This site on a Marinobacterium mobile element protein posed a mixed chemical problem. A helix displayed tyrosines and a methionine among acidic side chains, while a neighbouring strand and loop offered an arginine, more tyrosines and polar backbone groups. A binder had to cover the nonpolar surfaces without leaving the polar groups buried and unpaired.

Target sequence: MAKYYLDLEPKSDVGNQIHDSQCSQMPAKSALRYIGSYSNPEAARYDVKMYHDQVSYCPDCIKQ

Starting antibody Fv: VH: QVQLVQSGAEVKKPGASVKVSCKASGYTSTDIVISWVRQAPGQGLEWMGWISLSYGYTNYAQKLQGRVTMTTDTSTSTAYMELRSLRSDDTAVYYCARIERRKSRAAYLWGRGTLVTVSS VL: DIQMTQSPSSVSASVGDRVTITCRASQGVRNRLAWYQQKPGKAPKLLIYAASSLQSGVPSRFSGSGSGTDFTLTISSLQPEDFATYYCQQQEYYPTTFGGGTKVEIK

Predicted structure:
Amino acid sequence: MAKYYLDLEPKSDVGNQIHDSQCSQMPAKSALRYIGSYSNPEAARYDVKMYHDQVSYCPDCIKQ
Amino acid sequence: QVQLVQSGAEVKKPGASVKVSCKASGYTSTDIVISWVRQAPGQGLEWMGWISLSYGYTNYAQKLQGRVTMTTDTSTSTAYMELRSLRSDDTAVYYCARIERRKSRAAYLWGRGTLVTVSS
Amino acid sequence: DIQMTQSPSSVSASVGDRVTITCRASQGVRNRLAWYQQKPGKAPKLLIYAASSLQSGVPSRFSGSGSGTDFTLTISSLQPEDFATYYCQQQEYYPTTFGGGTKVEIK
């Protein structure tokens, strides 16, 4: 289980980005929402797409 | 039509574990997301987490992280919630409920509840 | 965590009365708010989702309104089967949190 955050400020080409709690490239705290403890980052994306049309992963902390 | 059938009441001692089952009868082709909510005697409702039956994805309440494990058995359409290192304040009715993602995670179908009593 | 403050904690009312229950979130939760009814010994039952949308099979005397931080459940004409405890739940932020409940009792 890992803790994940969503950057509430979408980027036009990739949408809102998911970060893990250990990310070295975290956005400002005011732009982050803690979204939960998930089994994997795919679970986090599965959940937040209910409220956000385009969701991607931070390339620095969630490598594909 | 989906129904949620929960396992029976349990009596446990502090330090033990409990595993509650929730069978979703009336299978559908779409994923079922099961939320777990507990209610201590005379108290309000507390969300514990959810699990996707088809994918096994989970989200746990941070308060319970490290003590709770949710699992599925897709062959029987059953969700499980295991709570470890039980304390007396874990005494509660444990509900499973189907949430609807289109309804902002509202729980529109509930099991009858499973009473778990933790006493020495 | 988002605190959900329900008021009143209880209300005594007669059949036919208009009953209003409020729920206040400690932060804005947009319209991601549900209302549930619970009778003693029973599981909660969904009444309203997305602040104002009536769940299938729920009588039209129930209505919800509000957005952001302030929400209201209204029972336009109380019926004998409506004596129960009512809970709100916000669903915008994890953990999703419930209000403390409002018990509607016979006067």
């Amino acid at each position: 289980m890992a803790k994940y955050y969503l950057d509430l400020e979408p980027k036009s080409d990739v949408g809102n980005q998911i970060h893990d709690s250990q990310c070295s490239q975290m956005p400002a705290k005011s732009a982050l929402r803690y979204i939960g403890s998930y089994s994997n980052p795919e679970a986090a994306r599965y959940d937040v797409k209910m409220y956000h049309d385009q969701v991607s992963y931070c390339p620095d902390c969630i490598k594909q | 039509q989906v129904q949620l059938v929960q396992s029976g009441a349990e009596v446990k001692k502090p330090g033990a574990s409990v595993k509650v089952s929730c069978k979703a009868s009336g299978y559908t082709s779409t994923d079922i997301v099961i939320s777990w909510v507990r209610q201590a005697p005379g108290q309000g409702l507390e969300w514990m987490g959810w699990i996707s039956l088809s994918y096994g994805y989970t989200n746990y309440a941070q308060k319970l992280q490290g003590r709770v494990t949710m699992t599925t058995d897709t062959s029987t359409s059953t969700a499980y919630m295991e709570l470890r290192s039980l304390r007396s304040d874990d005494t509660a009715v444990y509900y499973c409920a189907r949430i609807e993602r289109r309804k902002s995670r509202a729980a529109y179908l509930w099991g009858r509840g499973t009473l778990v009593t933790v006493s020495s | 965590d988002i605190q959900m403050t329900q008021s009143p904690s209880s209300v005594s009312a007669s059949v036919g009365d208009r009953v209003t229950i409020t729920c206040r979130a400690s932060q804005g939760v947009r319209n991601r708010l549900a209302w549930y009814q619970q009778k003693p010994g029973k599981a909660p039952k969904l009444l309203i989702y997305a602040a104002s949308s009536l769940q299938s099979g729920v009588p039209s005397r129930f209505s919800g309104s509000g957005s952001g931080t302030d929400f209201t459940l209204t029972i336009s004409s109380l019926q004998p089967e409506d004596f129960a405890t009512y809970y709100c739940q916000q669903q915008e932020y994890y953990p999703t949190t419930f209000g403390g409940g409002t018990k509607v009792e016979i006067k």

All structures and binding effects described here came from calculation, not experiment. H: and L: mark the antibody's heavy and light chains, each numbered sequentially, and residues without a prefix belong to the target. Each step mutated the template, meaning the best design so far.

At the start, H:D31, H:Y55, H:Y57 and H:R101 surrounded Y46, and H:W50 lay against Y38 and D47. H:R105 formed a salt bridge with D47 and a hydrogen bond with Y51. L:Y94 also hydrogen-bonded to D47, and L:E92 paired with R33.

## Step 1: L:32 and L:91

L:R32A/L:Q91W left computed binding about the same. The alanine gave up the arginine's packing against Y51, while the tryptophan settled against that same ring. One contact may have compensated for the other. The starting design remained the template.

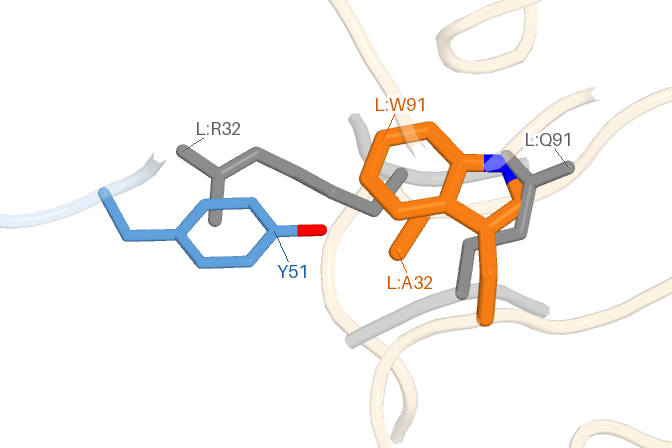
L:Q91W and L:R32A beside Y51, with old side chains in gray, new ones in orange and target residues in blue. Throughout, dashed lines are the polar contacts of just the one model drawn; only those that persist from model to model count as bonds in the text.

## Step 2: H:29 and H:55

The predicted effect of H:S29F/H:Y55T was roughly neutral, and neither mutation was kept. H:29 had no lasting target contact in either form. Threonine at H:55 lost the packing against Y46, but H:S52 now met that ring, suggesting that H:Y55 was dispensable here.

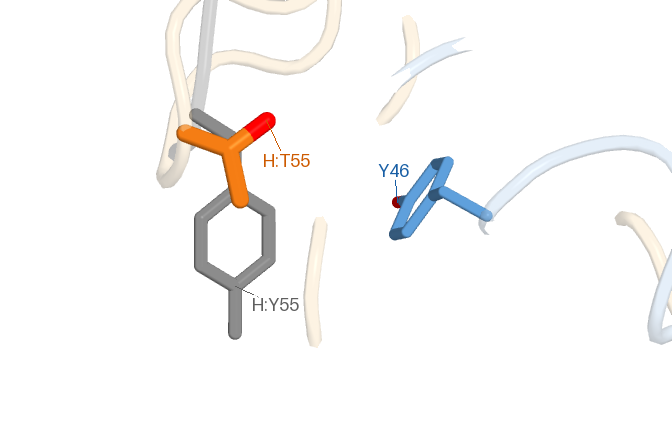
H:Y55T beside target Y46.

## Step 3: H:55, H:57 and L:93

H:Y55T/H:Y57R/L:Y93Q was expected to reduce affinity and was dropped. The heavy-chain tyrosines had together covered N40, E42, A43 and Y46, and L:Y93 had rested against R33. The variant could not be placed reliably, so its contacts were unknown. Since step 2 tolerated H:Y55T, the other mutations or the combined loss of rings seemed likelier causes.

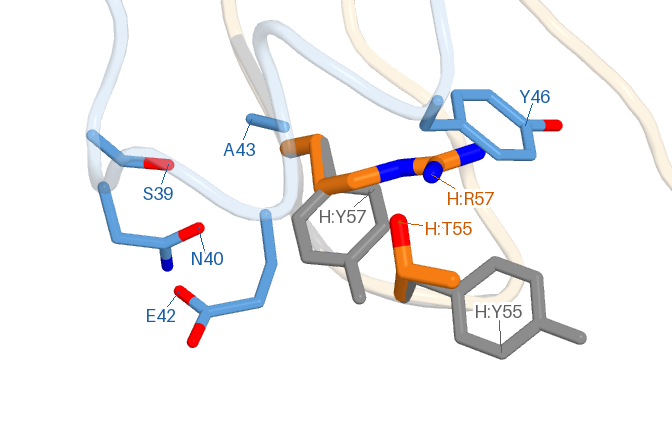
H:Y57R and H:Y55T overlaid on the earlier pose, near S39, N40, E42, A43 and Y46.

## Step 4: H:33, H:50 and H:58

Computed binding went down with H:V33W/H:W50Y/H:T58W, and the template stood. H:W50 had pressed against Y38 and D47, whereas H:V33 and H:T58 had only grazed the target. No dependable pose emerged, so crowding by the new tryptophans could not be distinguished from loss of the old one.

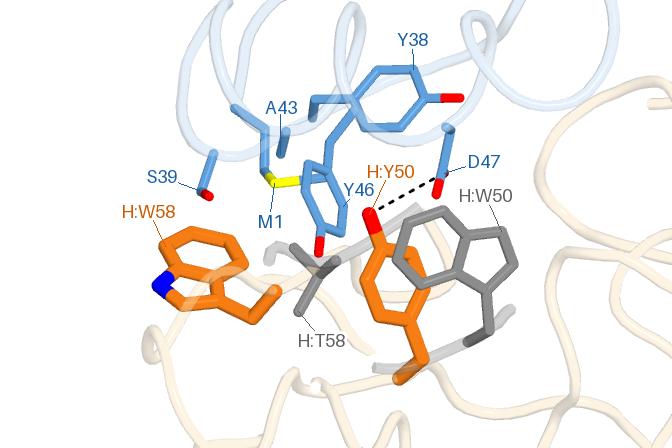
H:T58W and H:W50Y with M1, Y38, S39, A43, Y46 and D47.

## Step 5: H:50 and L:93

H:W50M/L:Y93F had a negative predicted effect and was set aside. It replaced the broad ring against Y38 and D47 with a flexible chain and removed a hydroxyl from the residue beside R33. The binding geometry became uncertain. Steps 4 and 5 both removed H:W50, hinting that it mattered, though neither isolated it.

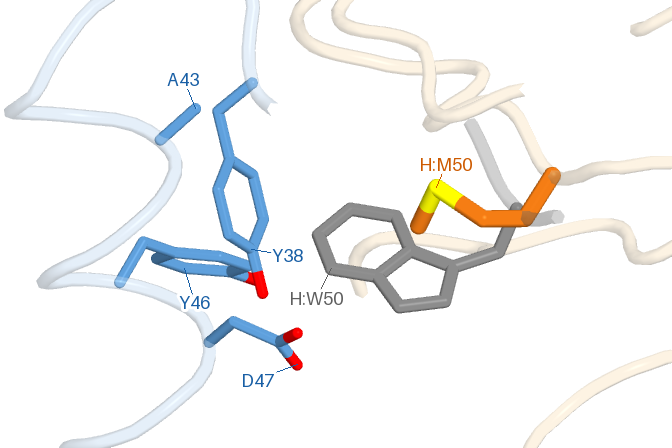
H:W50M among Y38, A43, Y46 and D47.

## Step 6: H:58, H:106 and L:91

H:T58I/H:A106T/L:Q91L was expected to enhance affinity and became the template. The antibody shifted on the target, and H:58, previously in glancing contact, now hydrogen-bonded through its backbone to S39 and N40. H:N59 bonded to the S39 backbone, H:S52 met Y46, and H:W50 exchanged Y38 and D47 for A43.

Neither H:T106 nor L:L91 made steady contact. An isoleucine side chain cannot hydrogen-bond, so any contribution from it was probably indirect, through positioning of the backbone.

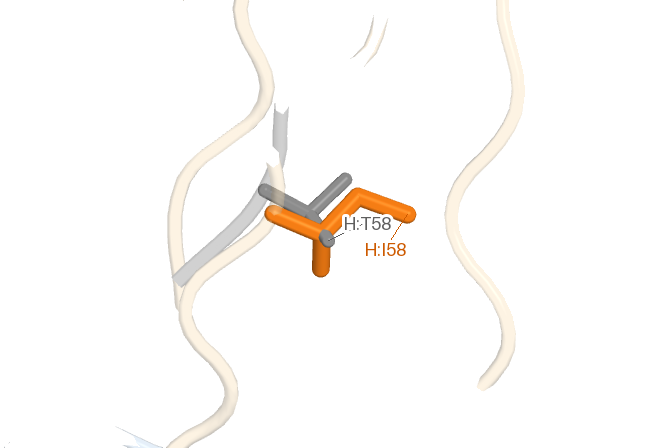
H:T58I, with the old binder superimposed on the new pose.

## Step 7: H:58, H:100 and L:92

With H:I58T/H:E100L/L:E92D, computed binding went down, so the template was retained. L:D92 gained a salt bridge and a backbone hydrogen bond to R33, while H:100 stayed out of contact. However, the pose moved, and H:58, H:N59 and H:Y60 lost hydrogen bonds to the S39–N40 loop. That network appeared to be worth more than the new charge pair.

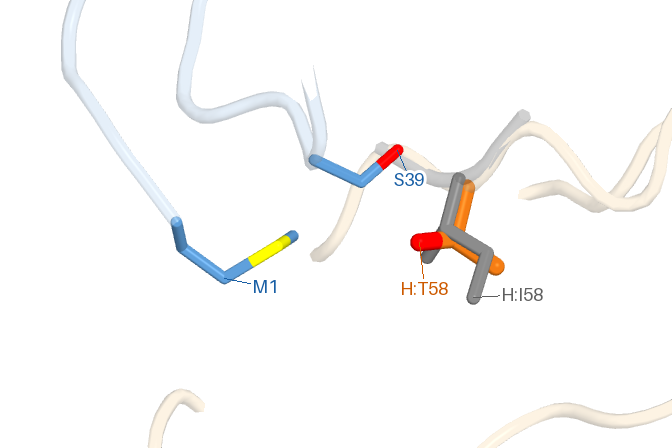
H:I58T near M1 and S39, with the old binder superimposed on the new pose.

## Step 8: H:52 and L:93

The predicted effect of H:S52Y/L:Y93L was strongly negative, and the pair was discarded. In the template, H:S52 touched Y46 and L:Y93 lay against Y34 and I35. A tyrosine may have been too large for the serine's space, but there was no trustworthy pose to confirm this.

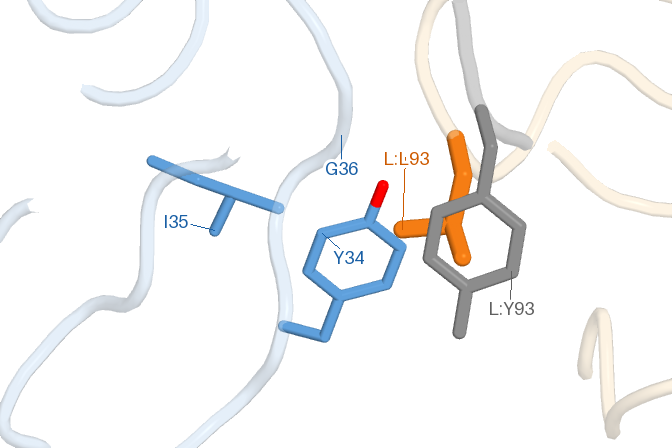
L:Y93L beside Y34, I35 and G36.

## Step 9: H:33 and H:59

H:V33I/H:N59V was expected to reduce affinity greatly and was not kept. H:V33 had merely brushed Y46, but H:N59 had contacted Y38 and A43 and bonded to the S39 backbone. Valine lacks the amide for that bond, a plausible cost, although the variant's placement was unresolved.

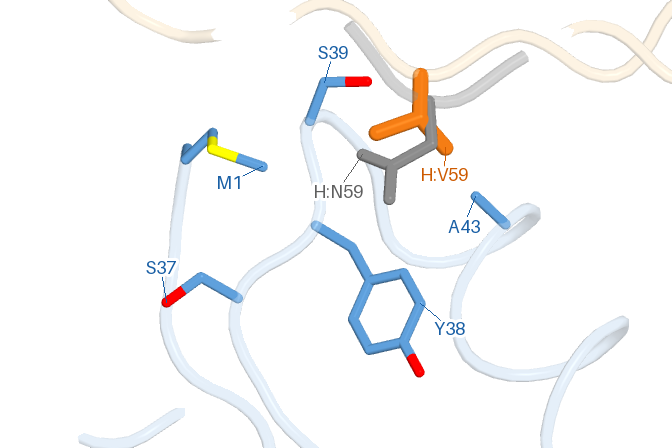
H:N59V overlaid on the earlier pose, near M1, S37, Y38, S39 and A43.

## Step 10: H:50, H:101 and L:93

Computed binding fell with H:W50S/H:R101H/L:Y93I, leaving the template unchanged. Serine lost the tryptophan's packing against A43 and Y46. Histidine, usually uncharged, still touched M50 but lacked the arginine's salt bridge to D47. L:I93 held Y34 but not I35. Any of these losses could have contributed.

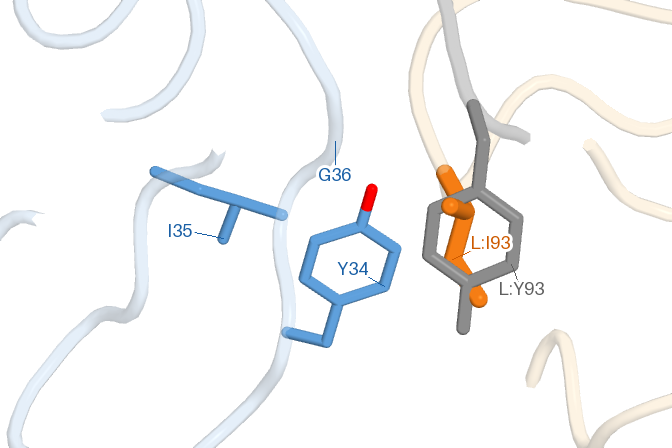
L:Y93I next to Y34, I35 and G36.

## Step 11: H:57 and L:93

Computed binding went up with H:Y57I/L:Y93F, and both mutations were carried forward. H:I57 kept the contacts with E42 and Y46 and added A43, while L:F93 retained only Y34. H:V33 also reached Y46, and H:N59 gained a hydrogen bond to S39. A compact, branched side chain may have fitted the helix better, though its effect was not separated from its partner's.

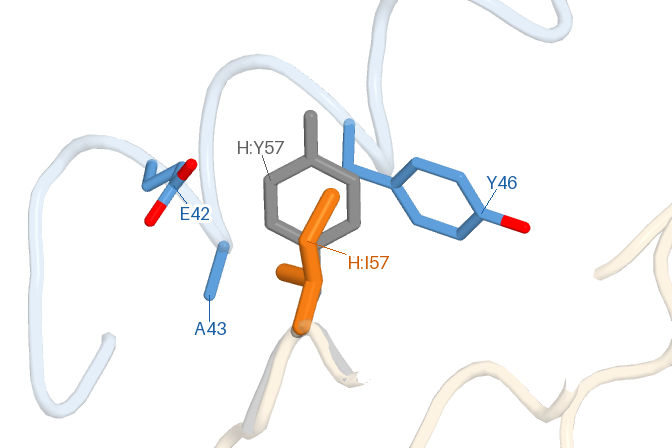
H:Y57I against E42, A43 and Y46.

## Step 12: H:100 and L:93

H:E100A/L:F93V had a positive predicted effect and became the template. Valine, well suited to extended backbones, touched I35 as well as Y34. H:R105 gained a hydrogen bond to Y51 and L:R30 leaned on R33, while H:V33 released Y46 and H:N59 released A43. H:100 had no steady contact either way, but removing a negative charge may have suited the acidic helix.

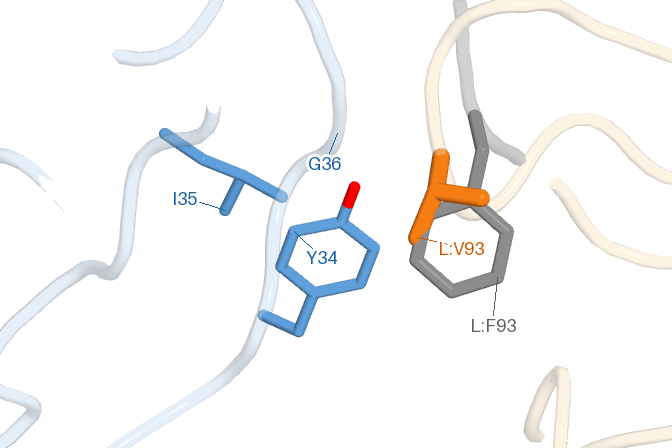
L:F93V alongside Y34, I35 and G36.

## Step 13: L:30 and L:94

L:R30I/L:Y94F sent computed binding sharply down and was rejected. Isoleucine still touched R33 without placing a like charge beside it. L:F94 kept the backbone hydrogen bonds to I35 and S37 but lost contact with D47. The H:R105 salt bridge to D47 also vanished, as did backbone bonds from H:I58 and H:Y60. The tyrosine hydroxyl may have helped organize the polar groups around D47.

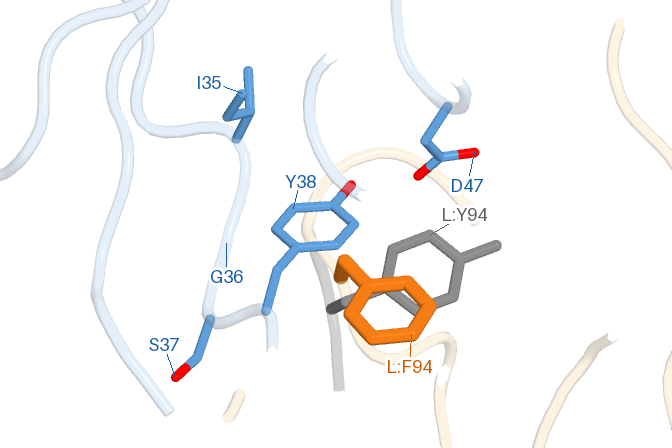
L:Y94F with I35, G36, S37, Y38 and D47.

## Step 14: H:58 and L:95

H:I58V/L:P95A was expected to reduce affinity substantially, so the template stood. H:V58 preserved the backbone bond to N40, and L:95 only skimmed S37 in either form. Nearby, however, L:Y94 lost its backbone bond to S37 and L:V93 lost Y34. Proline's rigidity may have held this loop in register with the target strand.

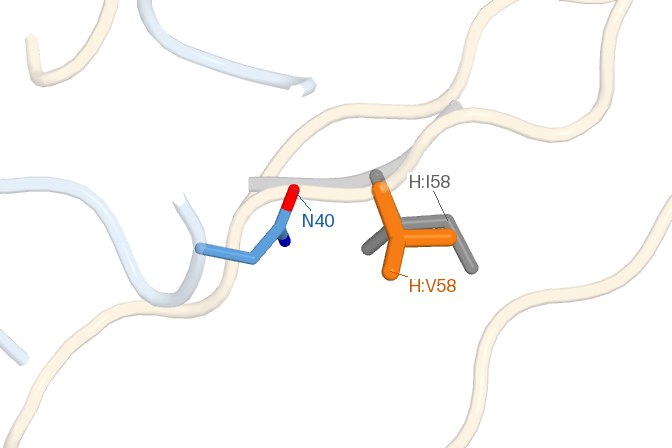
H:I58V beside N40.

## Step 15: H:55 and H:105

H:Y55F/H:R105L had a large negative predicted effect and was dropped. No reliable pose was found, but leucine could not reproduce the arginine's salt bridge to D47 or its side-chain hydrogen bond to Y51. H:55, beside Y46, had tolerated a bigger change in step 2, making H:R105L the likelier cause.

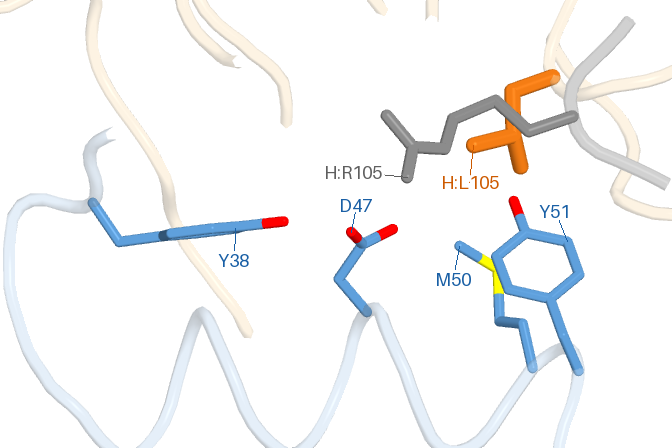
H:R105L overlaid on the earlier pose, near Y38, D47, M50 and Y51.

## Step 16: H:57 and H:106

Computed binding went down steeply with the reversions H:I57Y/H:T106A, and neither was kept. Tyrosine touched the same helix residues as isoleucine, and H:106 still lacked steady contact, so direct contacts explained little. Elsewhere, H:W50 moved from A43 to D47, H:I58 lost its bond to N40, and H:N59 lost one to S39, suggesting a subtly poorer fit.

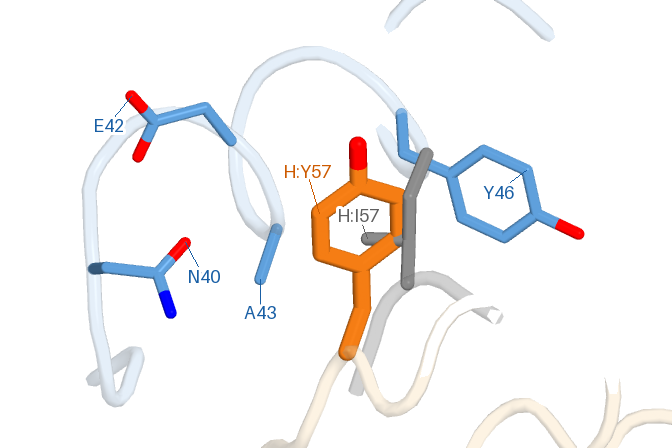
H:I57Y with N40, E42, A43 and Y46.

## Step 17: L:30 and L:93

L:R30Q/L:V93L left predicted affinity essentially unchanged, and the template was retained. Leucine covered Y34 and I35 as valine had. Glutamine removed both the like-charge approach to R33 and the packing against it, effects that may have cancelled.

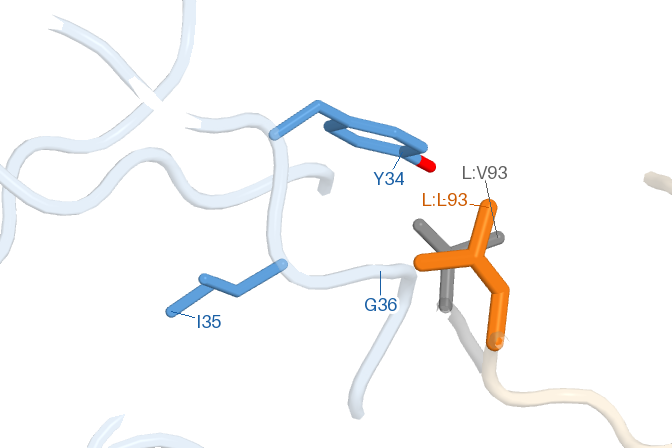
L:V93L beside Y34, I35 and G36.

## What the predictions favored

The best design was the template from step 12, with computed binding far above that of the start. It carried H:Y57I/H:T58I/H:E100A/H:A106T and L:Q91L/L:Y93V.

Final sequence: VH: QVQLVQSGAEVKKPGASVKVSCKASGYTSTDIVISWVRQAPGQGLEWMGWISLSYGIINYAQKLQGRVTMTTDTSTSTAYMELRSLRSDDTAVYYCARIARRKSRTAYLWGRGTLVTVSS VL: DIQMTQSPSSVSASVGDRVTITCRASQGVRNRLAWYQQKPGKAPKLLIYAASSLQSGVPSRFSGSGSGTDFTLTISSLQPEDFATYYCQQLEVYPTTFGGGTKVEIK

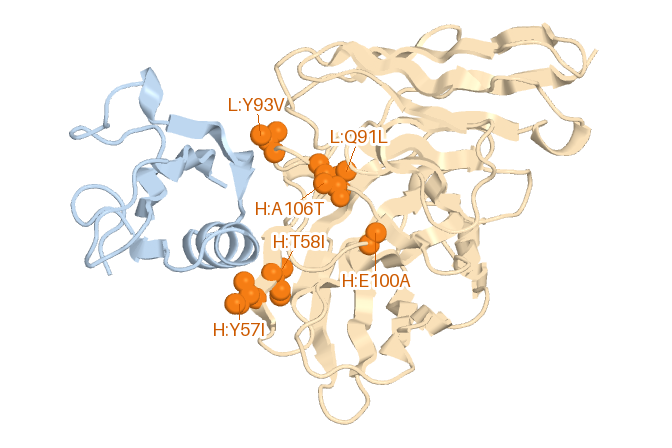
The final complex, with the target in pale blue, the binder in pale orange and side chains that differ from the start as orange spheres.

Because mutations always came in groups, preferences at single positions remained inferences. Against A43 and Y46 on the helix, the predictions favored tryptophan at H:50, a small residue at H:52 and isoleucine at H:57. For D47 and Y51 they favored polar partners, with arginine at H:105 reaching both and tyrosine at L:94 adjoining D47.

Backbone hydrogen bonds carried much of the rest. H:I58, H:Y60 and the amide of H:N59 engaged the S39–N40 loop, while L:Y94 paired with I35 and S37, probably braced by L:P95. Valine or leucine at L:93 suited Y34 and I35.

The predictions disfavored variants that stripped polar groups from H:59, H:105 or L:94, replaced H:W50 or L:P95, or put large aromatic rings at H:33, H:52 or H:58. Better charge matching at R33 did not make up for such losses as the hydrogen bonds to the S39–N40 loop or the salt bridge to D47.